Student: What does it take to bind a patch where arginines and lysines, which carry positive charge but have long greasy stems, surround a few hydrophobic residues? The target is UPF0102 protein COT25_03000, from the Parcubacteria group.

Target sequence: MKHIQVGNTGERIARKFCIRKGWNILHTNWRAGRGELDIVAQDGATTIFIEVKSRTSDTFGYPEEALTPHKQQSLRKVISAYCAHFRITRFRVDVLCVEIKGRKANVRHLKDVELLPNSR

Starting nanobody, numbered sequentially along the chain: QVQLVESGGGLVQAGGSLRLSCAASGLTISSYFMGWFRQAPGKEREFVAAIWSDGDTEYADSVKGRFTISRDNSKNTQYLQMNSLKPEDTAVYYCAADSDDDYWSIGLLDYWGQGTQVTVSS

In silico complex, binder last:
């Protein structure tokens, strides 16, 4: 299994997760400046910014579910740009952790993750 | 419209055998992930066995060597041969199918059957 295909598989599984939740996918891989939003989805009046983390079972340790401070700052900037552009007033940030073990994919959903600093 | 119909369940003595069938319509099983899952009372649904379009198979550790998944593409039907049955195999057994023939995730499978009860008496 190629590592590049594992990353693309993780995003494909995450999109399927969003569809099964009944969310409307608005954008994938949306960019502003040097930042990127993996998935932007809508659930009712709430916009959901989704960060996808994926790995194979042959990596050591538990997947790091928390976002680094640097990643959180980067996300805050690109989210601000998105919200300004599309006039979004209500949003949350979710993380989807996709672990691939053999041909089984496990999805963990971290709902409503706070961003540093002053997570709005 | 996709439909999966399980059959072959029943009551059997420990050490006995059963063969479950899952007849599919509205999809061609040779192009799909096909699996068996089970749910005992008070427990979450769990993986039992799977067969992929390329013929690869996967089994839960608890059933390896006792259960065999197979399919007959001409009948569009998959099977689960269950040998050396134990009381802990008692559950409702479900057939499942998914269009993603690379990976499966229990919460994301496209289609499920209605289930068939298997009861193994001691």
């Amino acid at each position: 299994m190629k590592h590049i295909q594992v990353g693309n598989t993780g995003e494909r599984i995450a999109r399927k997760f969003c569809i099964r939740k009944g969310w409307n996918i608005l954008h994938t891989n949306w960019r502003a400046g040097r930042g990127e939003l993996d998935i932007v989805a809508q659930d009712g009046a709430t916009t959901i910014f989704i960060e996808v983390k994926s790995r194979t079972s042959d990596t050591f340790g538990y997947p790091e579910e928390a976002l680094t401070p640097h990643k959180q700052q980067s996300l805050r900037k690109v989210i601000s740009a998105y919200c300004a552009h599309f006039r979004i007033t209500r949003f949350r940030v979710d993380v989807l952790c996709v672990e691939i073990k053999g041909r089984k994919a496990n999805v963990r959903h971290l709902k409503d993750v706070e961003l540093l600093p002053n997570s709005r | 419209q996709v439909q999966l119909v399980e059959s072959g369940g029943g009551l059997v003595q420990a050490g006995g055998s059963l063969r479950l069938s899952c007849a599919a319509s509205g999809l061609t099983i040779s192009s799909y992930f096909m699996g068996w899952f089970r749910q005992a009372p008070g427990k979450e649904r769990e993986f039992v066995a799977a067969i992929w379009s390329d013929g690869d198979t996967e089994y839960a550790d608890s059933v390896k060597g006792r259960f065999t998944i197979s399919r007959d593409n001409s009948k569009n039907t998959q099977y689960l041969q269950m040998n050396s049955l134990k009381p802990e195999d008692t559950a409702v057994y479900y057939c499942a199918a998914d269009s993603d023939d690379d990976y499966w995730s229990i919460g994301l499978l496209d289609y499920w059957g209605q289930g068939t009860q298997v009861t193994v008496s001691s």

Tutor: The site spans a target helix bearing Arg12, Lys16, Phe17 and Arg20, and a strand and loop region from Ile100 to Val107. The binder meets it with its CDR2 and CDR3 loops. All structures and outcomes here are model predictions, so experiments might disagree. Each mutant is made from the best design so far, the working design, and compared with it.

Student: How would you characterise the impact of D98W/Y103F on the bound state?

Tutor: It is predicted to be greatly destabilised. In CDR3, Asp98 forms a salt bridge with target Lys16, while Tyr103 rests against target Thr9, Ile100 and Arg103. The mutant loses a charge and a hydroxyl together and has no reliable pose, so their effects cannot be separated.

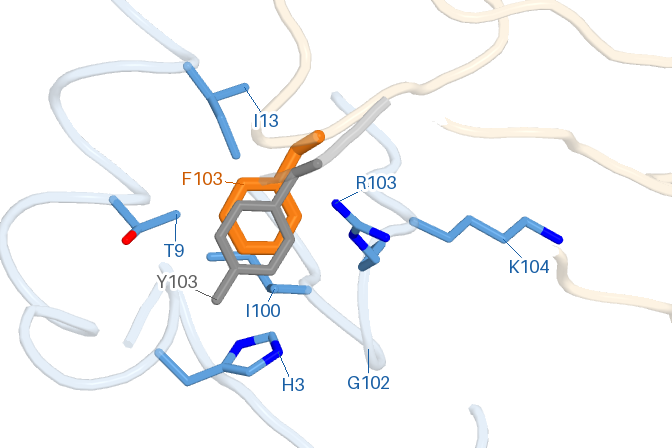
Y103F near target Thr9, Ile100 and Arg103, with the old side chain gray, the new one orange and target residues blue. Each close-up shows one of several predicted models, with close polar atoms joined by dashes; a bond that most other predictions lack is treated as absent in the text.

Student: How does D100G compare with the working design?

Tutor: It probably underperforms. Binder Asp100 pairs with target Arg12. Glycine removes that carboxylate and can make a loop floppier; either might matter, but the mutant's placement is uncertain.

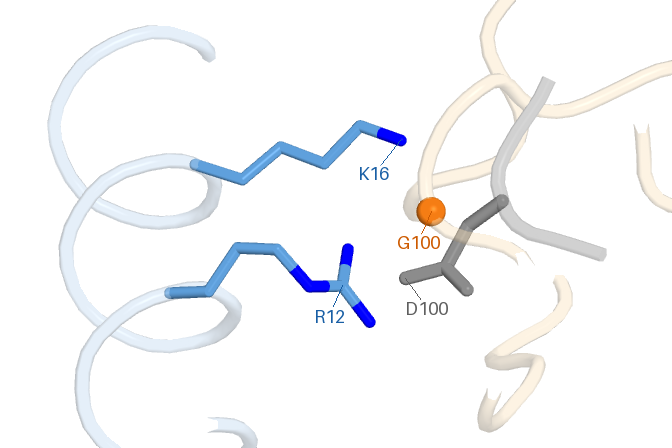
D100G with target Arg12 and Lys16.

Student: True or false: Y103Q/W104E would favor binding.

Tutor: False; it is predicted to disfavor binding strongly. Besides Tyr103, the binder loses Trp104, which lies against target Lys104 and makes backbone-to-backbone hydrogen bonds with target Arg103 and Ala105. No convincing pose emerges. Polar side chains plausibly cannot replace the packing of these rings.

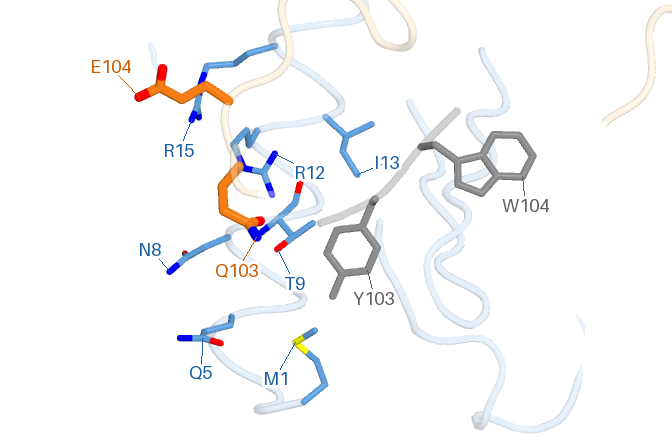
Y103Q/W104E laid onto the earlier design's pose, near target Thr9, Arg12 and Ile13.

Student: If we make L109I, do we lose affinity?

Tutor: No, we are predicted to gain it, and this becomes the working design. Both residues hydrogen-bond to target Arg20 through their backbone. Elsewhere, binder Tyr103 gains contact with target Ile13, and binder Asp54 loses its salt bridge to target Arg103. Isoleucine's branching near the backbone may reposition CDR3, though the contacts do not establish that.

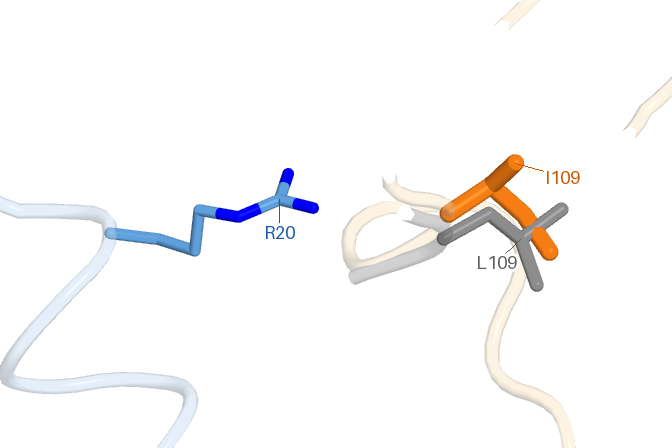
L109I beside target Arg20.

Student: Does D56S/Y103D hold the target more tightly?

Tutor: Seemingly not; its predicted grip loosens sharply, leaving no dependable pose. Asp56 in CDR2 gives up a salt bridge with target Arg103, and a carboxylate replaces the ring that touches target Ile13 and Ile100. Such neighbours would suit a charge poorly, although neither change is isolated.

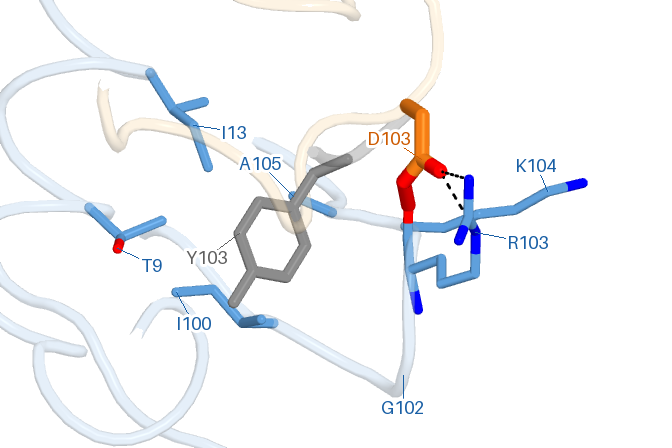
Y103D among target Thr9, Ile13, Ile100 and Arg103.

Student: What does D101S/D102E do to the bound state?

Tutor: It is predicted to stabilise it, so both changes join L109I in the working design. The contacts stay the same: both binder positions hydrogen-bond through their backbone to target Arg103, and Glu102 keeps the salt bridge to target Arg12. Glutamate's longer reach could help, as could shedding a charge from a crowded acidic stretch.

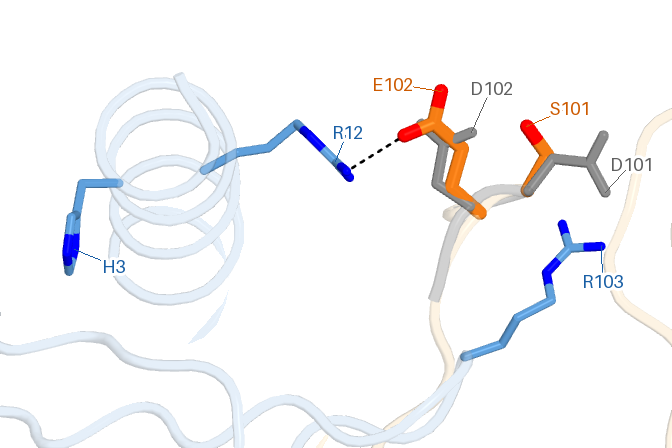
D101S/D102E with target Arg12 and Arg103.

Student: How does S105T/L108E measure up?

Tutor: It probably falls far below the working design, and its pose is unresolved. Binder Ser105 touches target Ala105 and hydrogen-bonds to its backbone. Binder Leu108 nestles against target Lys16, Phe17 and Arg20, with backbone hydrogen bonds to the two basic residues. Glutamate may fit badly among those greasy stems, or threonine's extra methyl may crowd the contact.

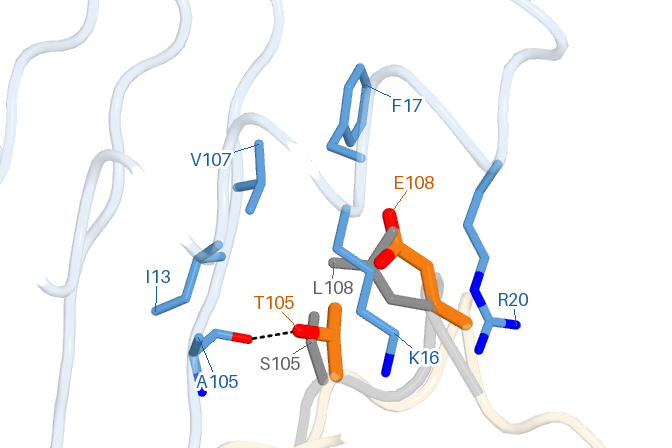
S105T/L108E near target Lys16, Phe17, Arg20 and Ala105.

Student: True or false: I109F would favor binding.

Tutor: False; the prediction is much weaker binding, with no trustworthy pose. Binder Ile109 reaches target Arg20 through its backbone, which phenylalanine could also do. Since leucine and isoleucine both fit, the ring may disturb the loop's own shape.

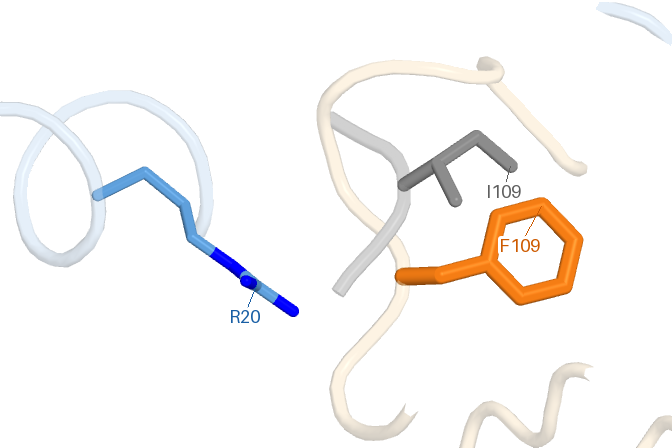
I109F beside target Arg20.

Student: Does D100H cost us affinity?

Tutor: Yes, predicted affinity falls. The salt bridge to target Arg12 disappears, and histidine only grazes target Arg12, Ile13 and Lys16. With glycine also doing worse, the missing negative charge is the likely common cause.

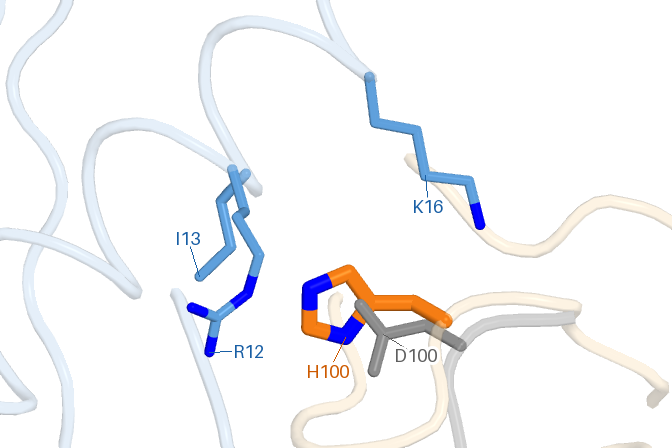
D100H near target Arg12, Ile13 and Lys16.

Student: Does D54L/S101V grip more tightly?

Tutor: Seemingly not; the predicted grip stays similar, and neither change is kept. In the working design, Asp54 of CDR2 only brushes target Arg103, and leucine makes no lasting contact. Binder Val101 retains the backbone hydrogen bond to that arginine, while binder Asp110 gains a salt bridge to target Arg20. Neither replaced side chain appears essential.

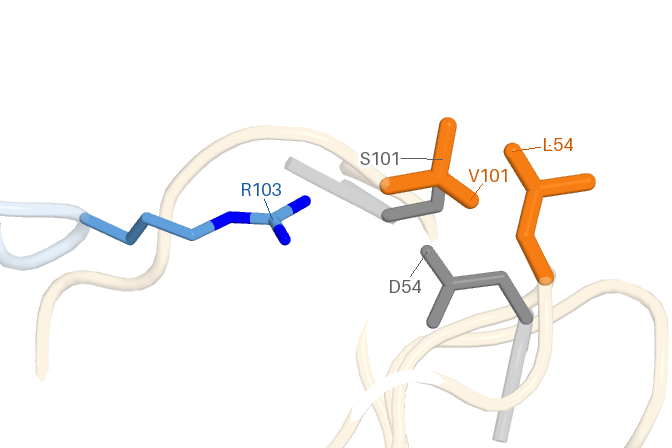
D54L/S101V around target Arg103.

Student: How would you describe the impact of W52F on the bound state?

Tutor: It is stabilised in the prediction, and W52F joins the working design. Either CDR2 ring lies against target Arg103. With phenylalanine, binder Asp56 and Glu58 also pack against that arginine, and Glu58 hydrogen-bonds to its backbone, although binder Ser101 loses its hydrogen bond there. The smaller ring may let CDR2 close in.

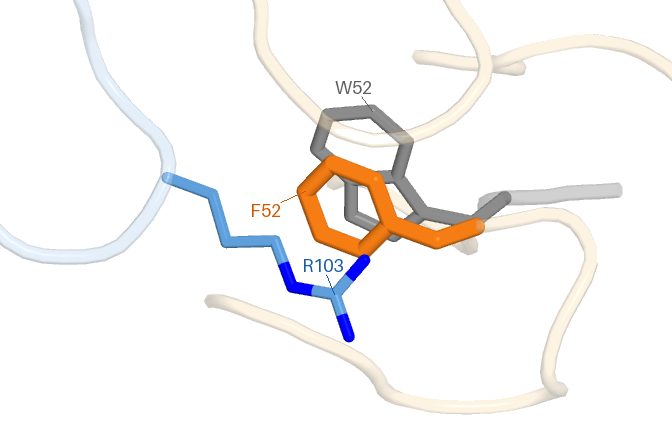
W52F beside target Arg103.

Student: How does D56N compare with the working design?

Tutor: It probably matches it, and is not adopted. Binder Asp56 both packs and pairs with target Arg103, whereas neutral asparagine hardly reaches it. This salt bridge seems dispensable, perhaps because other binder residues still surround the arginine.

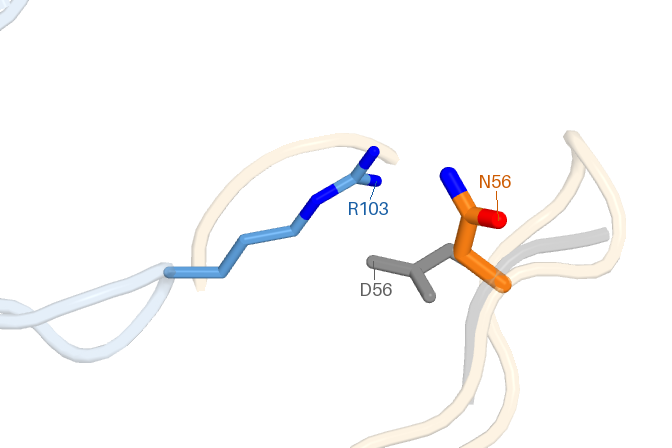
D56N beside target Arg103.

Student: True or false: F52Y/Y103F would favor binding.

Tutor: False; predicted binding is about the same, so the working design stands. Binder Tyr52 still meets target Arg103, but the added contacts from binder Asp56 and Glu58 vanish. Binder Phe103 keeps tyrosine's partners and adds target Ile4. The ring at binder position 103 seems to matter more than its hydroxyl, though the changes could offset each other.

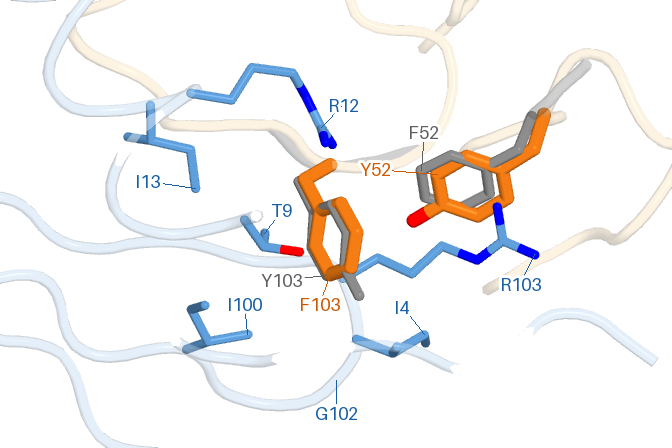
F52Y/Y103F with target Ile4, Thr9, Ile100 and Arg103.

Student: If we make D56E, do we lose affinity?

Tutor: No, predicted affinity holds, and we stay with aspartate. Binder Glu56 preserves the salt bridge to target Arg103 but not the packing. As with asparagine, the position appears forgiving.

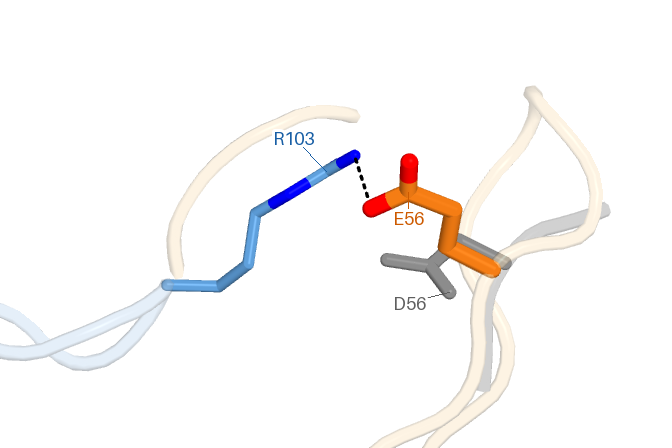
D56E beside target Arg103.

Student: Does S101V/L108F hold on more tightly?

Tutor: Seemingly not; the predicted grip is far looser. Binder Val101 restores a backbone hydrogen bond to target Arg103, and Phe108 keeps leucine's contacts while adding target Val107. However, binder Asp110 loses its salt bridge to target Lys16, and binder Asp56 and Trp104 stop packing on target Arg103. Valine was tolerated in an earlier pair, so the bulkier ring is the likelier cause, though unproven.

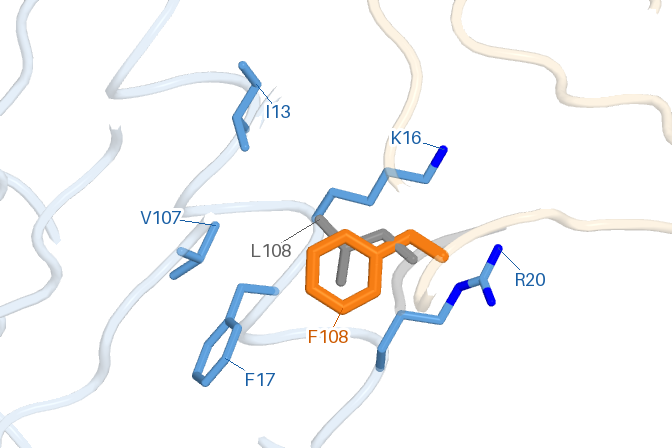
L108F among target Lys16, Phe17, Arg20 and Val107.

Student: What is the impact of D98Y on the bound state?

Tutor: It is predicted to be heavily destabilised. Tyrosine leans on target Lys16 but cannot replace the salt bridge. Binder Leu108 also loses its backbone hydrogen bond to that lysine, and binder Asp56 and Trp104 lose their packing on target Arg103. Lost charge, added bulk or both may be responsible, which would fit D98W/Y103F too.

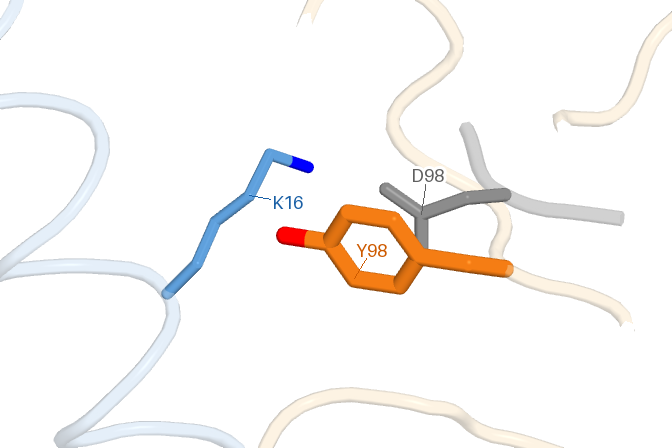
D98Y beside target Lys16.

Student: How does L108W fare against the working design?

Tutor: It probably does far worse. Tryptophan reaches target Ile13 and Ala105, but gives up target Phe17 and the backbone hydrogen bond to target Lys16. Binder Ile109 loses its bond to target Arg20, and binder Asp110 its bridge to Lys16. New contacts, including salt bridges from binder Asp98 to target Arg20 and binder Asp100 to target Lys16, do not compensate. The large ring seems to push the loop out of place.

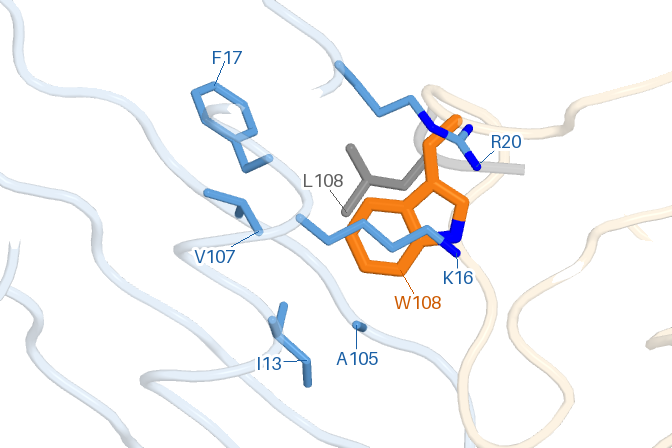
L108W among target Ile13, Lys16, Phe17, Arg20 and Ala105.

Student: Which design comes out best overall?

Tutor: The one carrying W52F/D101S/D102E/L109I. It is predicted to bind far better than the start, with moderate confidence in its interface.

Final sequence: QVQLVESGGGLVQAGGSLRLSCAASGLTISSYFMGWFRQAPGKEREFVAAIFSDGDTEYADSVKGRFTISRDNSKNTQYLQMNSLKPEDTAVYYCAADSDSEYWSIGLIDYWGQGTQVTVSS

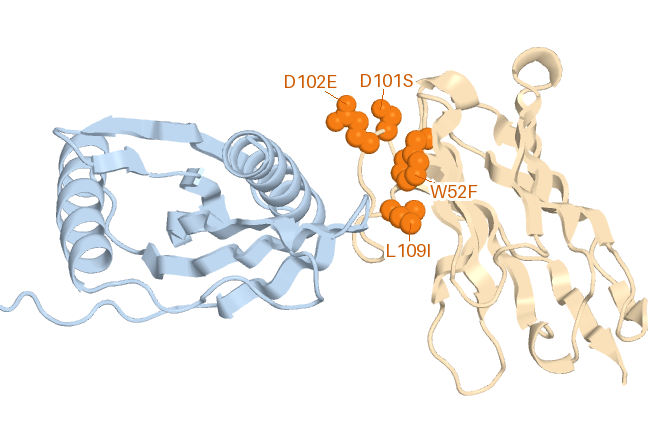
The final complex, with the target pale blue, the binder pale orange and side chains that differ from the start as orange spheres.

Student: So what does this target want from a binder?

Tutor: The predictions favor a CDR3 that combines well-placed acids with snug hydrophobic packing. Binder Asp98 and Asp110 face target Lys16, while Asp100 and Glu102 face target Arg12; the cases for keeping Asp98 and Asp100 are the clearest. Binder Trp104 and Ser105 lie along the target's backbone, though both are changed only in pairs. An aromatic ring at binder position 103 covers target Thr9 and Ile100, and leucine at binder position 108 fits against target Lys16, Phe17 and Arg20.

The predictions also favor isoleucine at binder position 109, Ser101 paired with Glu102, and phenylalanine at binder position 52 against target Arg103. The CDR2 acids Asp54 and Asp56 seem more flexible in what they accept. They argue against large rings at binder positions 98, 108 and 109, against removing the charge at 100 and, less certainly, against polar replacements at 103, 104 and 108, however tempting an acid looks beside so basic a site.